The target was a DUF2829 domain-containing protein from Enterobacteriaceae, and the binder was a 124-residue nanobody. All structures were computed models, and every binding outcome is a prediction drawn from them rather than a measurement.

Target sequence: MNVSLVDILDKLQPGRRVPARRSAWHLPYIVFLERRGNDLIALNPVTEDSVTLSPESLLATDWEYC

Starting nanobody, numbered sequentially rather than by an antibody scheme: AVQLQASGGGFVQPGGSLRLSCAASGFTGSYIALGWFRQAPGKEREFVSYIYGYRGFRYYADSVKGRFTISRDNSKNTVYLQMNSLRAEDTATYYCAKEDYSNNDYNRPPDPYWGQGTQVTVSS

The predicted pose of the binder on its target:
Amino acid sequence: MNVSLVDILDKLQPGRRVPARRSAWHLPYIVFLERRGNDLIALNPVTEDSVTLSPESLLATDWEYC
Amino acid sequence: AVQLQASGGGFVQPGGSLRLSCAASGFTGSYIALGWFRQAPGKEREFVSYIYGYRGFRYYADSVKGRFTISRDNSKNTVYLQMNSLRAEDTATYYCAKEDYSNNDYNRPPDPYWGQGTQVTVSS
């Protein structure tokens, strides 16, 4: 199911995280998306450090849950 | 040079089980995800499962979820795939693979690196 980051943020409980990816990425590339208040933070799935998403990815609508 | 050698394949009847293993050598990074792809004749290579870190998130393709279990032994630099309730559609060459997660720039994910595969044949 393809969604936007706004859709993910809206449904994600504060303090929770979900594994997600863009359909355009080859498997198995993923990030964790964590809601902190009304902020959505992308995290490296191995190190859990913050990652930078490109403007293209921020605006994309091909996000899916893993 | 990095080497990923998959082993443990074989012939098994439907409903049976196999355990694959993959010993990795030649890499020193602790920021890697390890996993499995498979390729059946005439088909594209497909994702099977990955484990992100030592006891981290485990991700499975829908077609194997509930039947396959991935695990990892960091002391031996080895990843395992326990394959239960095998079906004819699981017949493929299985490849061990890695992704390097030491770079936090997700704008250009690198291709997976994988080694030689091991054959799994599920047939009556």

The site centred on two target loops. One, W25 to I30, offered largely aromatic and nonpolar surface, while the other, N44 to S54, mixed nonpolar side chains with hydrogen-bonding groups. The starting nanobody met them mainly through CDR2 and CDR3. It served as the first reference, the running best against which each design was compared.

## Design 1: Y52L

Binding with Y52L was predicted to worsen. In CDR2, Y52 had hydrogen-bonded to the backbone of target P28 and rested against P28, I30, P45 and V46. Leucine reached only target I30 and P45, suggesting that a smaller, purely nonpolar side chain bridged the loops poorly.

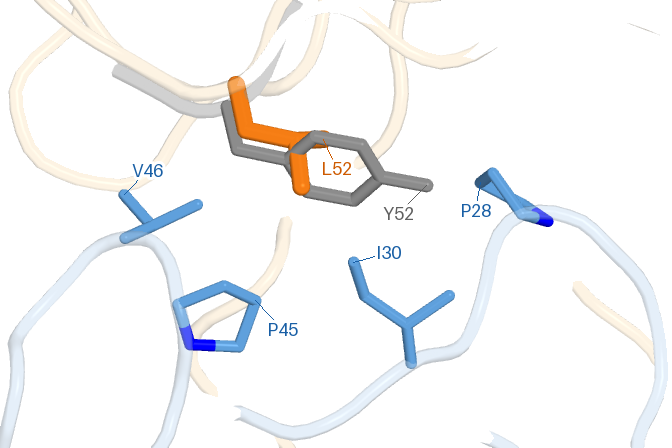
Y52L beside target P28, I30, P45 and V46, with the old side chain gray, the new one orange and target residues blue. In every panel, a dashed line is a polar contact in that particular model; only those that persist from model to model count as bonds in the text.

## Design 2: E99A/Y101F/N104D

The E99A/Y101F/N104D variant, modelled with the target, appeared to bind more strongly and became the reference. In CDR3, A99 lost glutamate's hydrogen bond to target H26 but stayed against P28 and Y29. F101 kept most of tyrosine's contacts, while D104 gave up a hydrogen bond to target N44. Shedding polar groups beside target Y29 may have helped, but no replacement was tested alone.

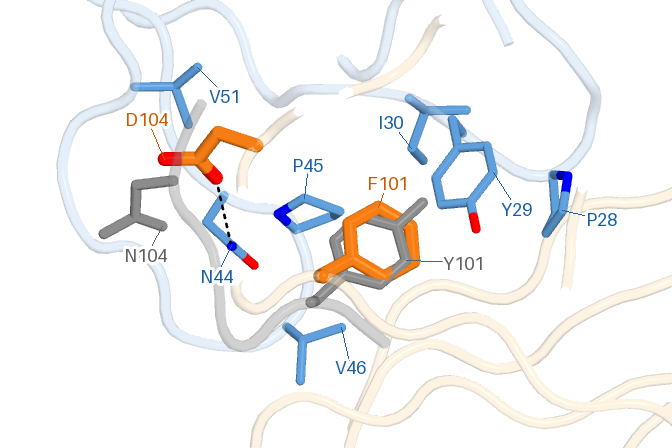
Y101F and N104D with target P28, Y29, I30, N44, P45, V46 and V51.

## Design 3: P109K

Prediction placed P109K about level with the reference, which was retained. In CDR3, proline had only grazed target H26 and Y29, whereas lysine lay against Y29. Gains and losses elsewhere may have cancelled out.

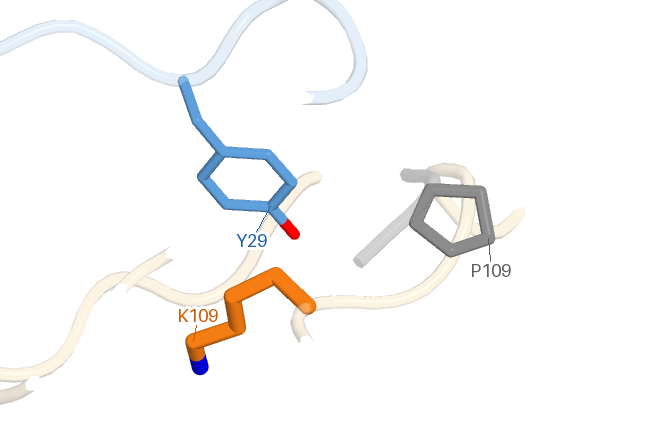
P109K beside target Y29, with the old binder superimposed on the new pose.

## Design 4: F57I/Y106A/P109L

In the F57I/Y106A/P109L variant, the predicted interaction was greatly weakened, and the binder could not be placed reliably. F57 in CDR2 had covered target P19, I30, F32 and C66, and Y106 in CDR3 had covered target W25, Y29 and V31. Losing both rings was a plausible cause, though the replacements' effects could not be separated.

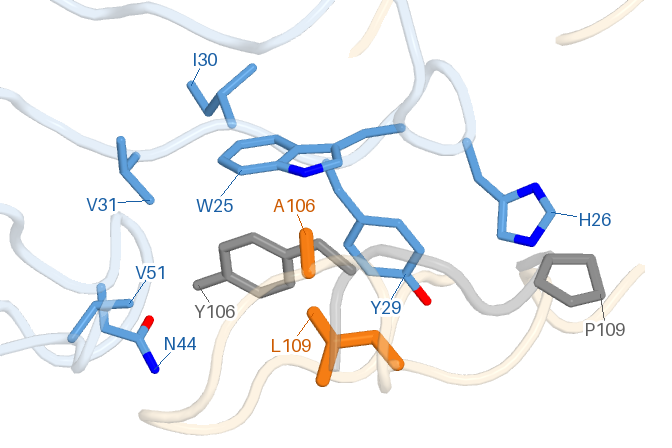
Y106A and P109L with target W25, H26, Y29, I30, V31, N44 and V51.

## Design 5: A99M

Computed binding worsened with A99M. Methionine met target P28 and Y29 just as alanine had, while binder R108 lost its hydrogen bond and packing with target Y29. The extra bulk found no new partner and may have disturbed CDR3.

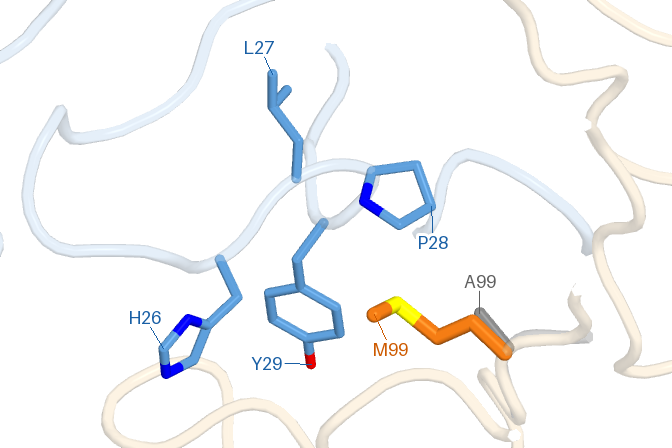
A99M with target H26, L27, P28 and Y29.

## Design 6: A33Y

The modelled A33Y variant appeared a far weaker binder and yielded no dependable pose. In CDR1, alanine had only brushed target V46, so little contact was at stake. More probably, the tyrosine ring lacked room.

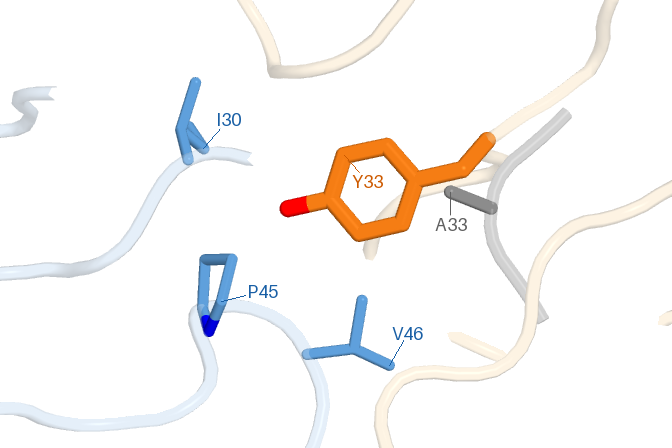
A33Y with target I30, P45 and V46.

## Design 7: Y31V/Y52F/F101M

Prediction put Y31V/Y52F/F101M far below the reference, with its placement uncertain. The replacements removed the CDR1 ring touching target T47, the hydroxyl of binder Y52, and the CDR3 ring lying on target Y29, P45 and V46. This design alone could not show which loss mattered.

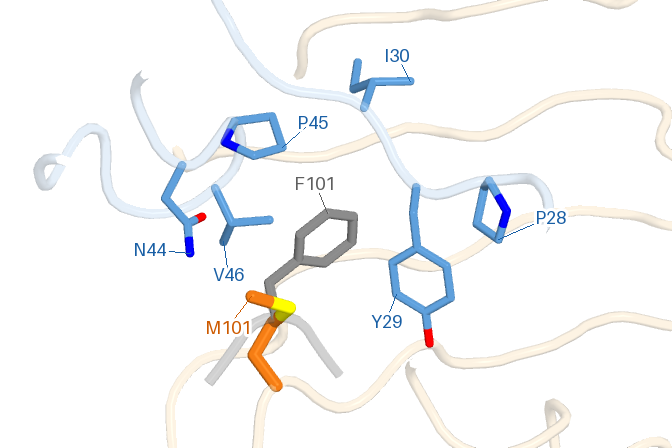
F101M superimposed on the earlier pose, with target P28, Y29, I30, N44, P45 and V46.

## Design 8: Y52H

In the Y52H variant, the computed interaction was much weaker, and no reliable pose emerged. Although aromatic, histidine is shorter and more polar than tyrosine. It probably could not both reach the backbone of target P28 and cover the nonpolar surface nearby.

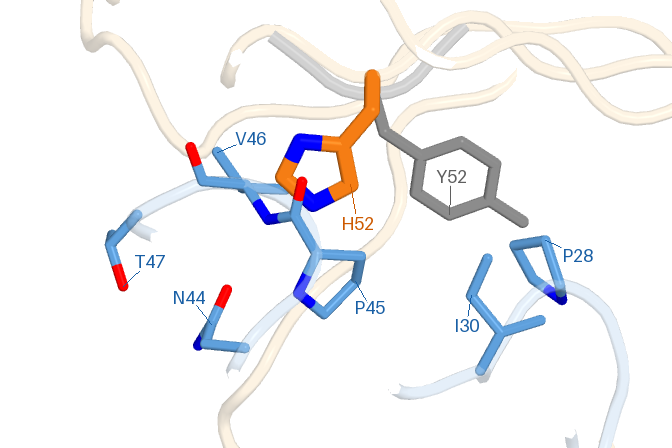
Y52H superimposed on the earlier pose, with target P28, I30 and N44 to T47.

## Design 9: Y31V

Predicted binding improved with Y31V, which was carried forward. Tyrosine had leaned on target T47, whereas valine made no lasting contact. Binder A33, F101 and N103 gained contacts with target V46, P28 and N44, respectively, although binder Y52 and Y59 lost some packing. The smaller residue may have let neighbouring loops settle. The result also pointed to Y52F, F101M or their combination as the liability in design 7.

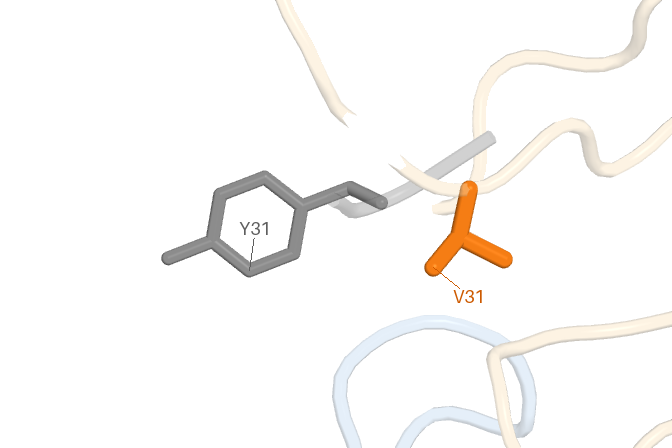
Y31V with the old binder superimposed on the new pose and no target residue near enough to draw.

## Design 10: Y52S

The Y52S variant, modelled in the complex, seemed a much weaker binder. The pose shifted, and serine met target F32 and E48 instead of P28, I30 and P45. Binder F47 and Y50 also left target P28, suggesting that tyrosine had anchored this whole face.

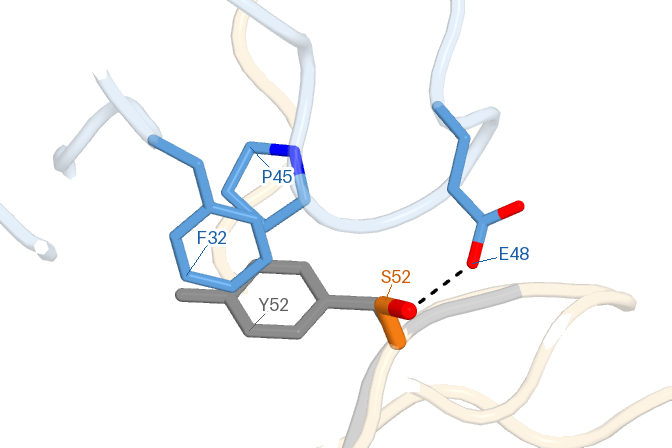
Y52S with target F32, P45 and E48, the old binder superimposed on the new pose.

## Design 11: F57Y

Prediction ranked F57Y roughly level with the reference, so phenylalanine stayed. Tyrosine still covered target P19, I30 and F32, though not C66. The ring apparently did the work, and the hydroxyl added little.

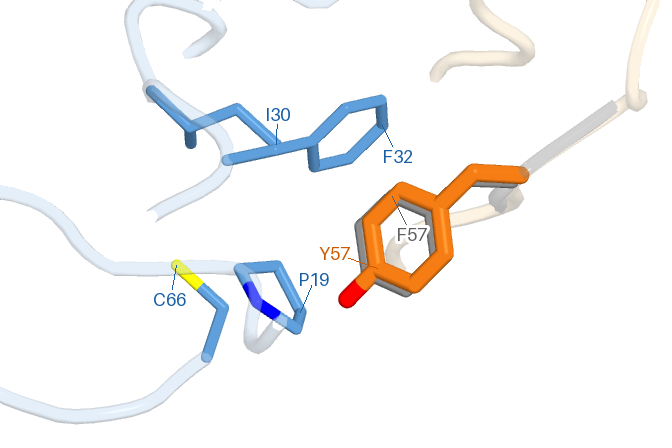
F57Y with target P19, I30, F32 and C66.

## Design 12: P112I

In the P112I variant, the predicted interaction was strengthened, making it the reference. Neither residue, late in CDR3, touched the target consistently, so direct contacts did not explain the gain. Among other shifts, binder P110 settled against target H26 and Y29, perhaps because removing a proline freed the nearby backbone.

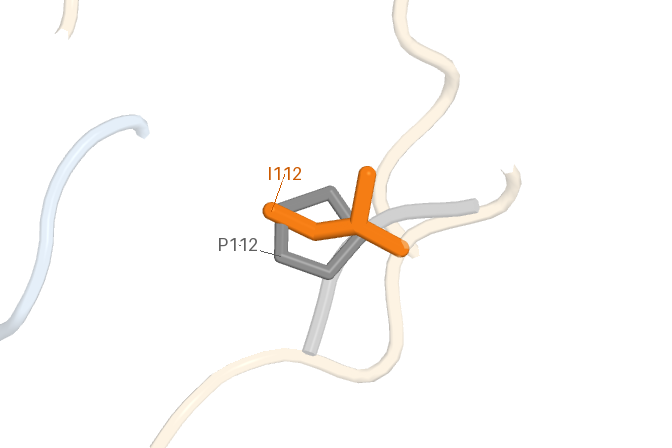
P112I, with no target residue near enough to draw.

## Design 13: Y106I/R108L/P110I

Binding with Y106I/R108L/P110I was predicted to worsen sharply. The pose moved, and I106 kept none of tyrosine's packing on target W25, Y29, I30 and V31. Binder L108 and I110 merely skimmed target Y29. Branched side chains seemed poor substitutes for the rings at 106 and 110, although the effects were confounded.

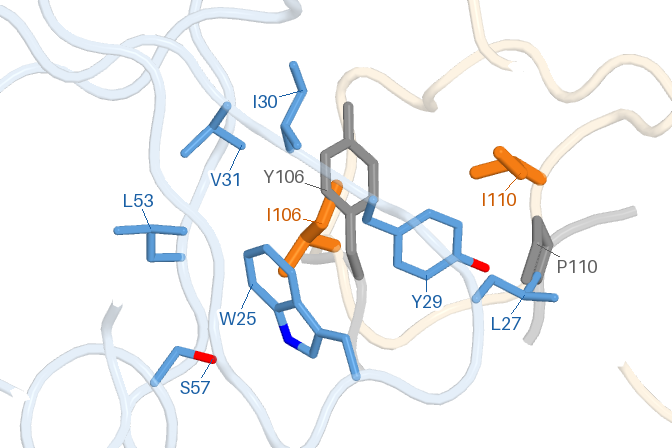
Y106I and P110I with target W25, L27, Y29, I30, V31, L53 and S57.

## Design 14: R108P

The modelled R108P variant appeared a weaker binder. Arginine had only lightly touched target H26 and Y29 in the reference, and proline made no stable contact. Binder G53 and S102 lost backbone hydrogen bonds to target P45 and N44, so proline's rigidity may have altered the wider fit.

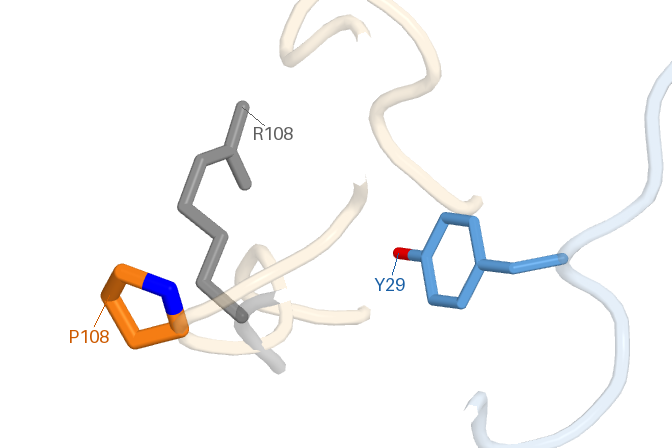
R108P beside target Y29.

## Design 15: D104E/D105I/D111Y

Prediction placed D104E/D105I/D111Y below the reference. In CDR3, D105 had paired its backbone with target T52 and hydrogen-bonded to S54 and S57. Neither binder I105 nor E104 held a contact, and a new backbone hydrogen bond from Y111 to target Y29 apparently did not compensate.

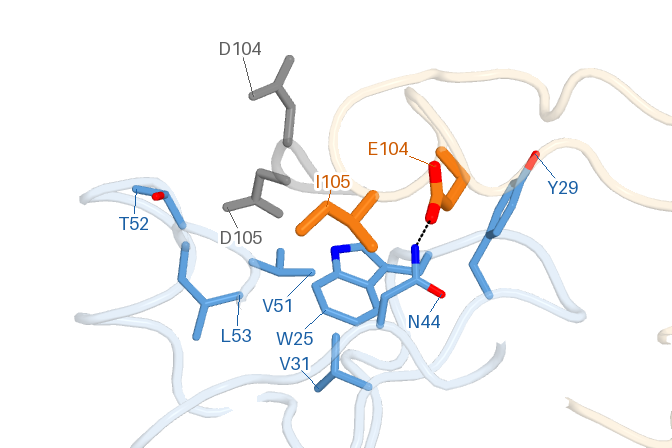
D105I and D104E with target W25, Y29, V31, N44, V51, T52 and L53.

## Design 16: D105L

In the D105L variant, the computed interaction was weakened. Leucine only grazed target Y29, the bonds to target T52, S54 and S57 vanished, and binder S102 and N103 lost hydrogen bonds too. As with isoleucine, a nonpolar side chain seemed unsuited to these serines, whose hydroxyls can donate hydrogen bonds to a carboxylate.

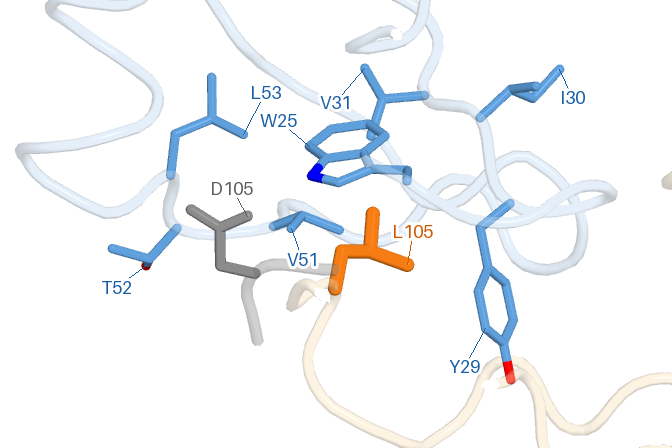
D105L with target W25, Y29, I30, V31, V51, T52 and L53.

## Design 17: P110Y

Predicted binding fell steeply with P110Y. Tyrosine lay on target P28 instead of H26 and Y29, and binder G53, S102 and N107 lost hydrogen bonds. The large ring probably could not occupy proline's compact niche.

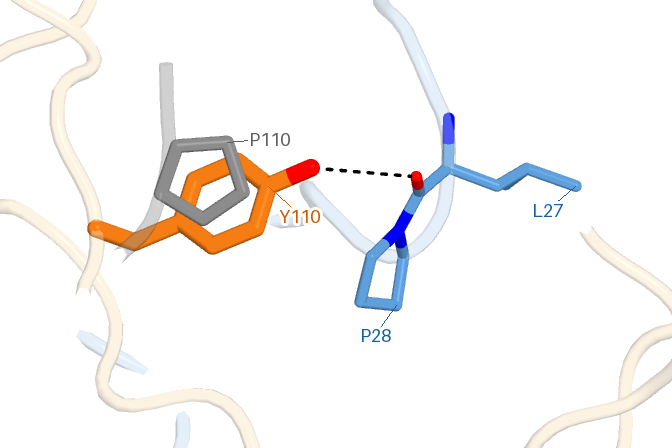
P110Y with target L27 and P28, the old binder superimposed on the new pose.

## Design 18: P110E

The P110E variant, modelled with the target, seemed a weaker binder. Glutamate kept contact with target Y29 but not H26, and binder G53 and S102 again lost hydrogen bonds. Both single replacements at 110 suggested that proline supplied loop shape as well as packing.

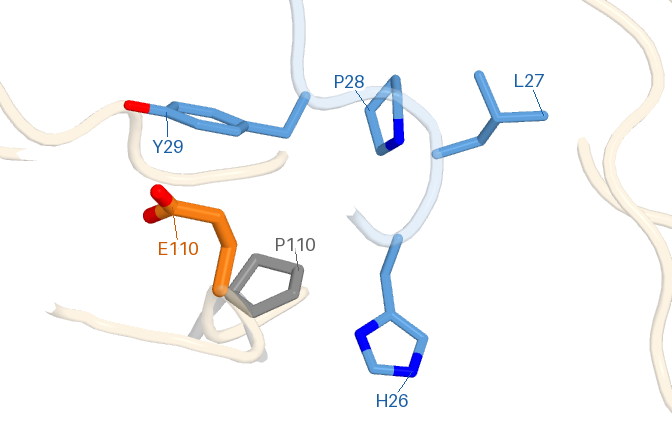
P110E with target H26, L27, P28 and Y29.

## What the target wanted

The best overall was design 12, carrying Y31V/E99A/Y101F/N104D/P112I. Its interface was modelled with confidence, and it was predicted to bind far better than the start.

Final sequence: AVQLQASGGGFVQPGGSLRLSCAASGFTGSVIALGWFRQAPGKEREFVSYIYGYRGFRYYADSVKGRFTISRDNSKNTVYLQMNSLRAEDTATYYCAKADFSNDDYNRPPDIYWGQGTQVTVSS

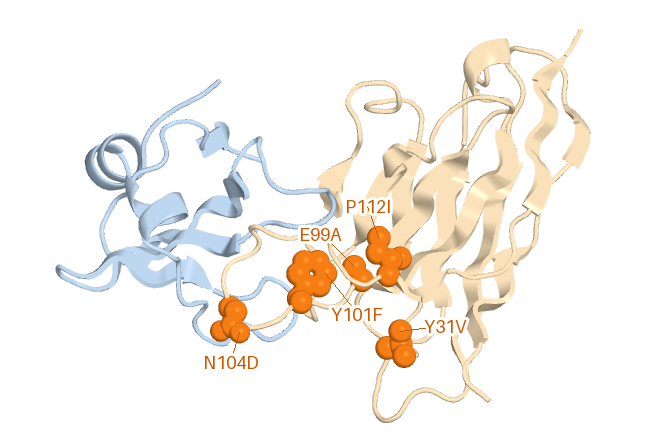
The final complex, with the target pale blue, the binder pale orange and side chains that differ from the start as orange spheres.

The predictions favored aromatic rings around target P28 to I30: tyrosine at binder position 52, phenylalanine or tyrosine at 57 and, on evidence from combined replacements only, rings at 101 and 106. They also favored aspartate at binder 105, facing target S54 and S57, and proline at binder 110, against target H26 and Y29.

Elsewhere on the binder, the models preferred alanine at 33 and 99, valine at 31 and isoleucine at 112, and they tolerated lysine at 109. They argued against bulk at 33 or 99, a shorter side chain at 52, a nonpolar one at 105, and introducing proline at 108 or removing it from 110.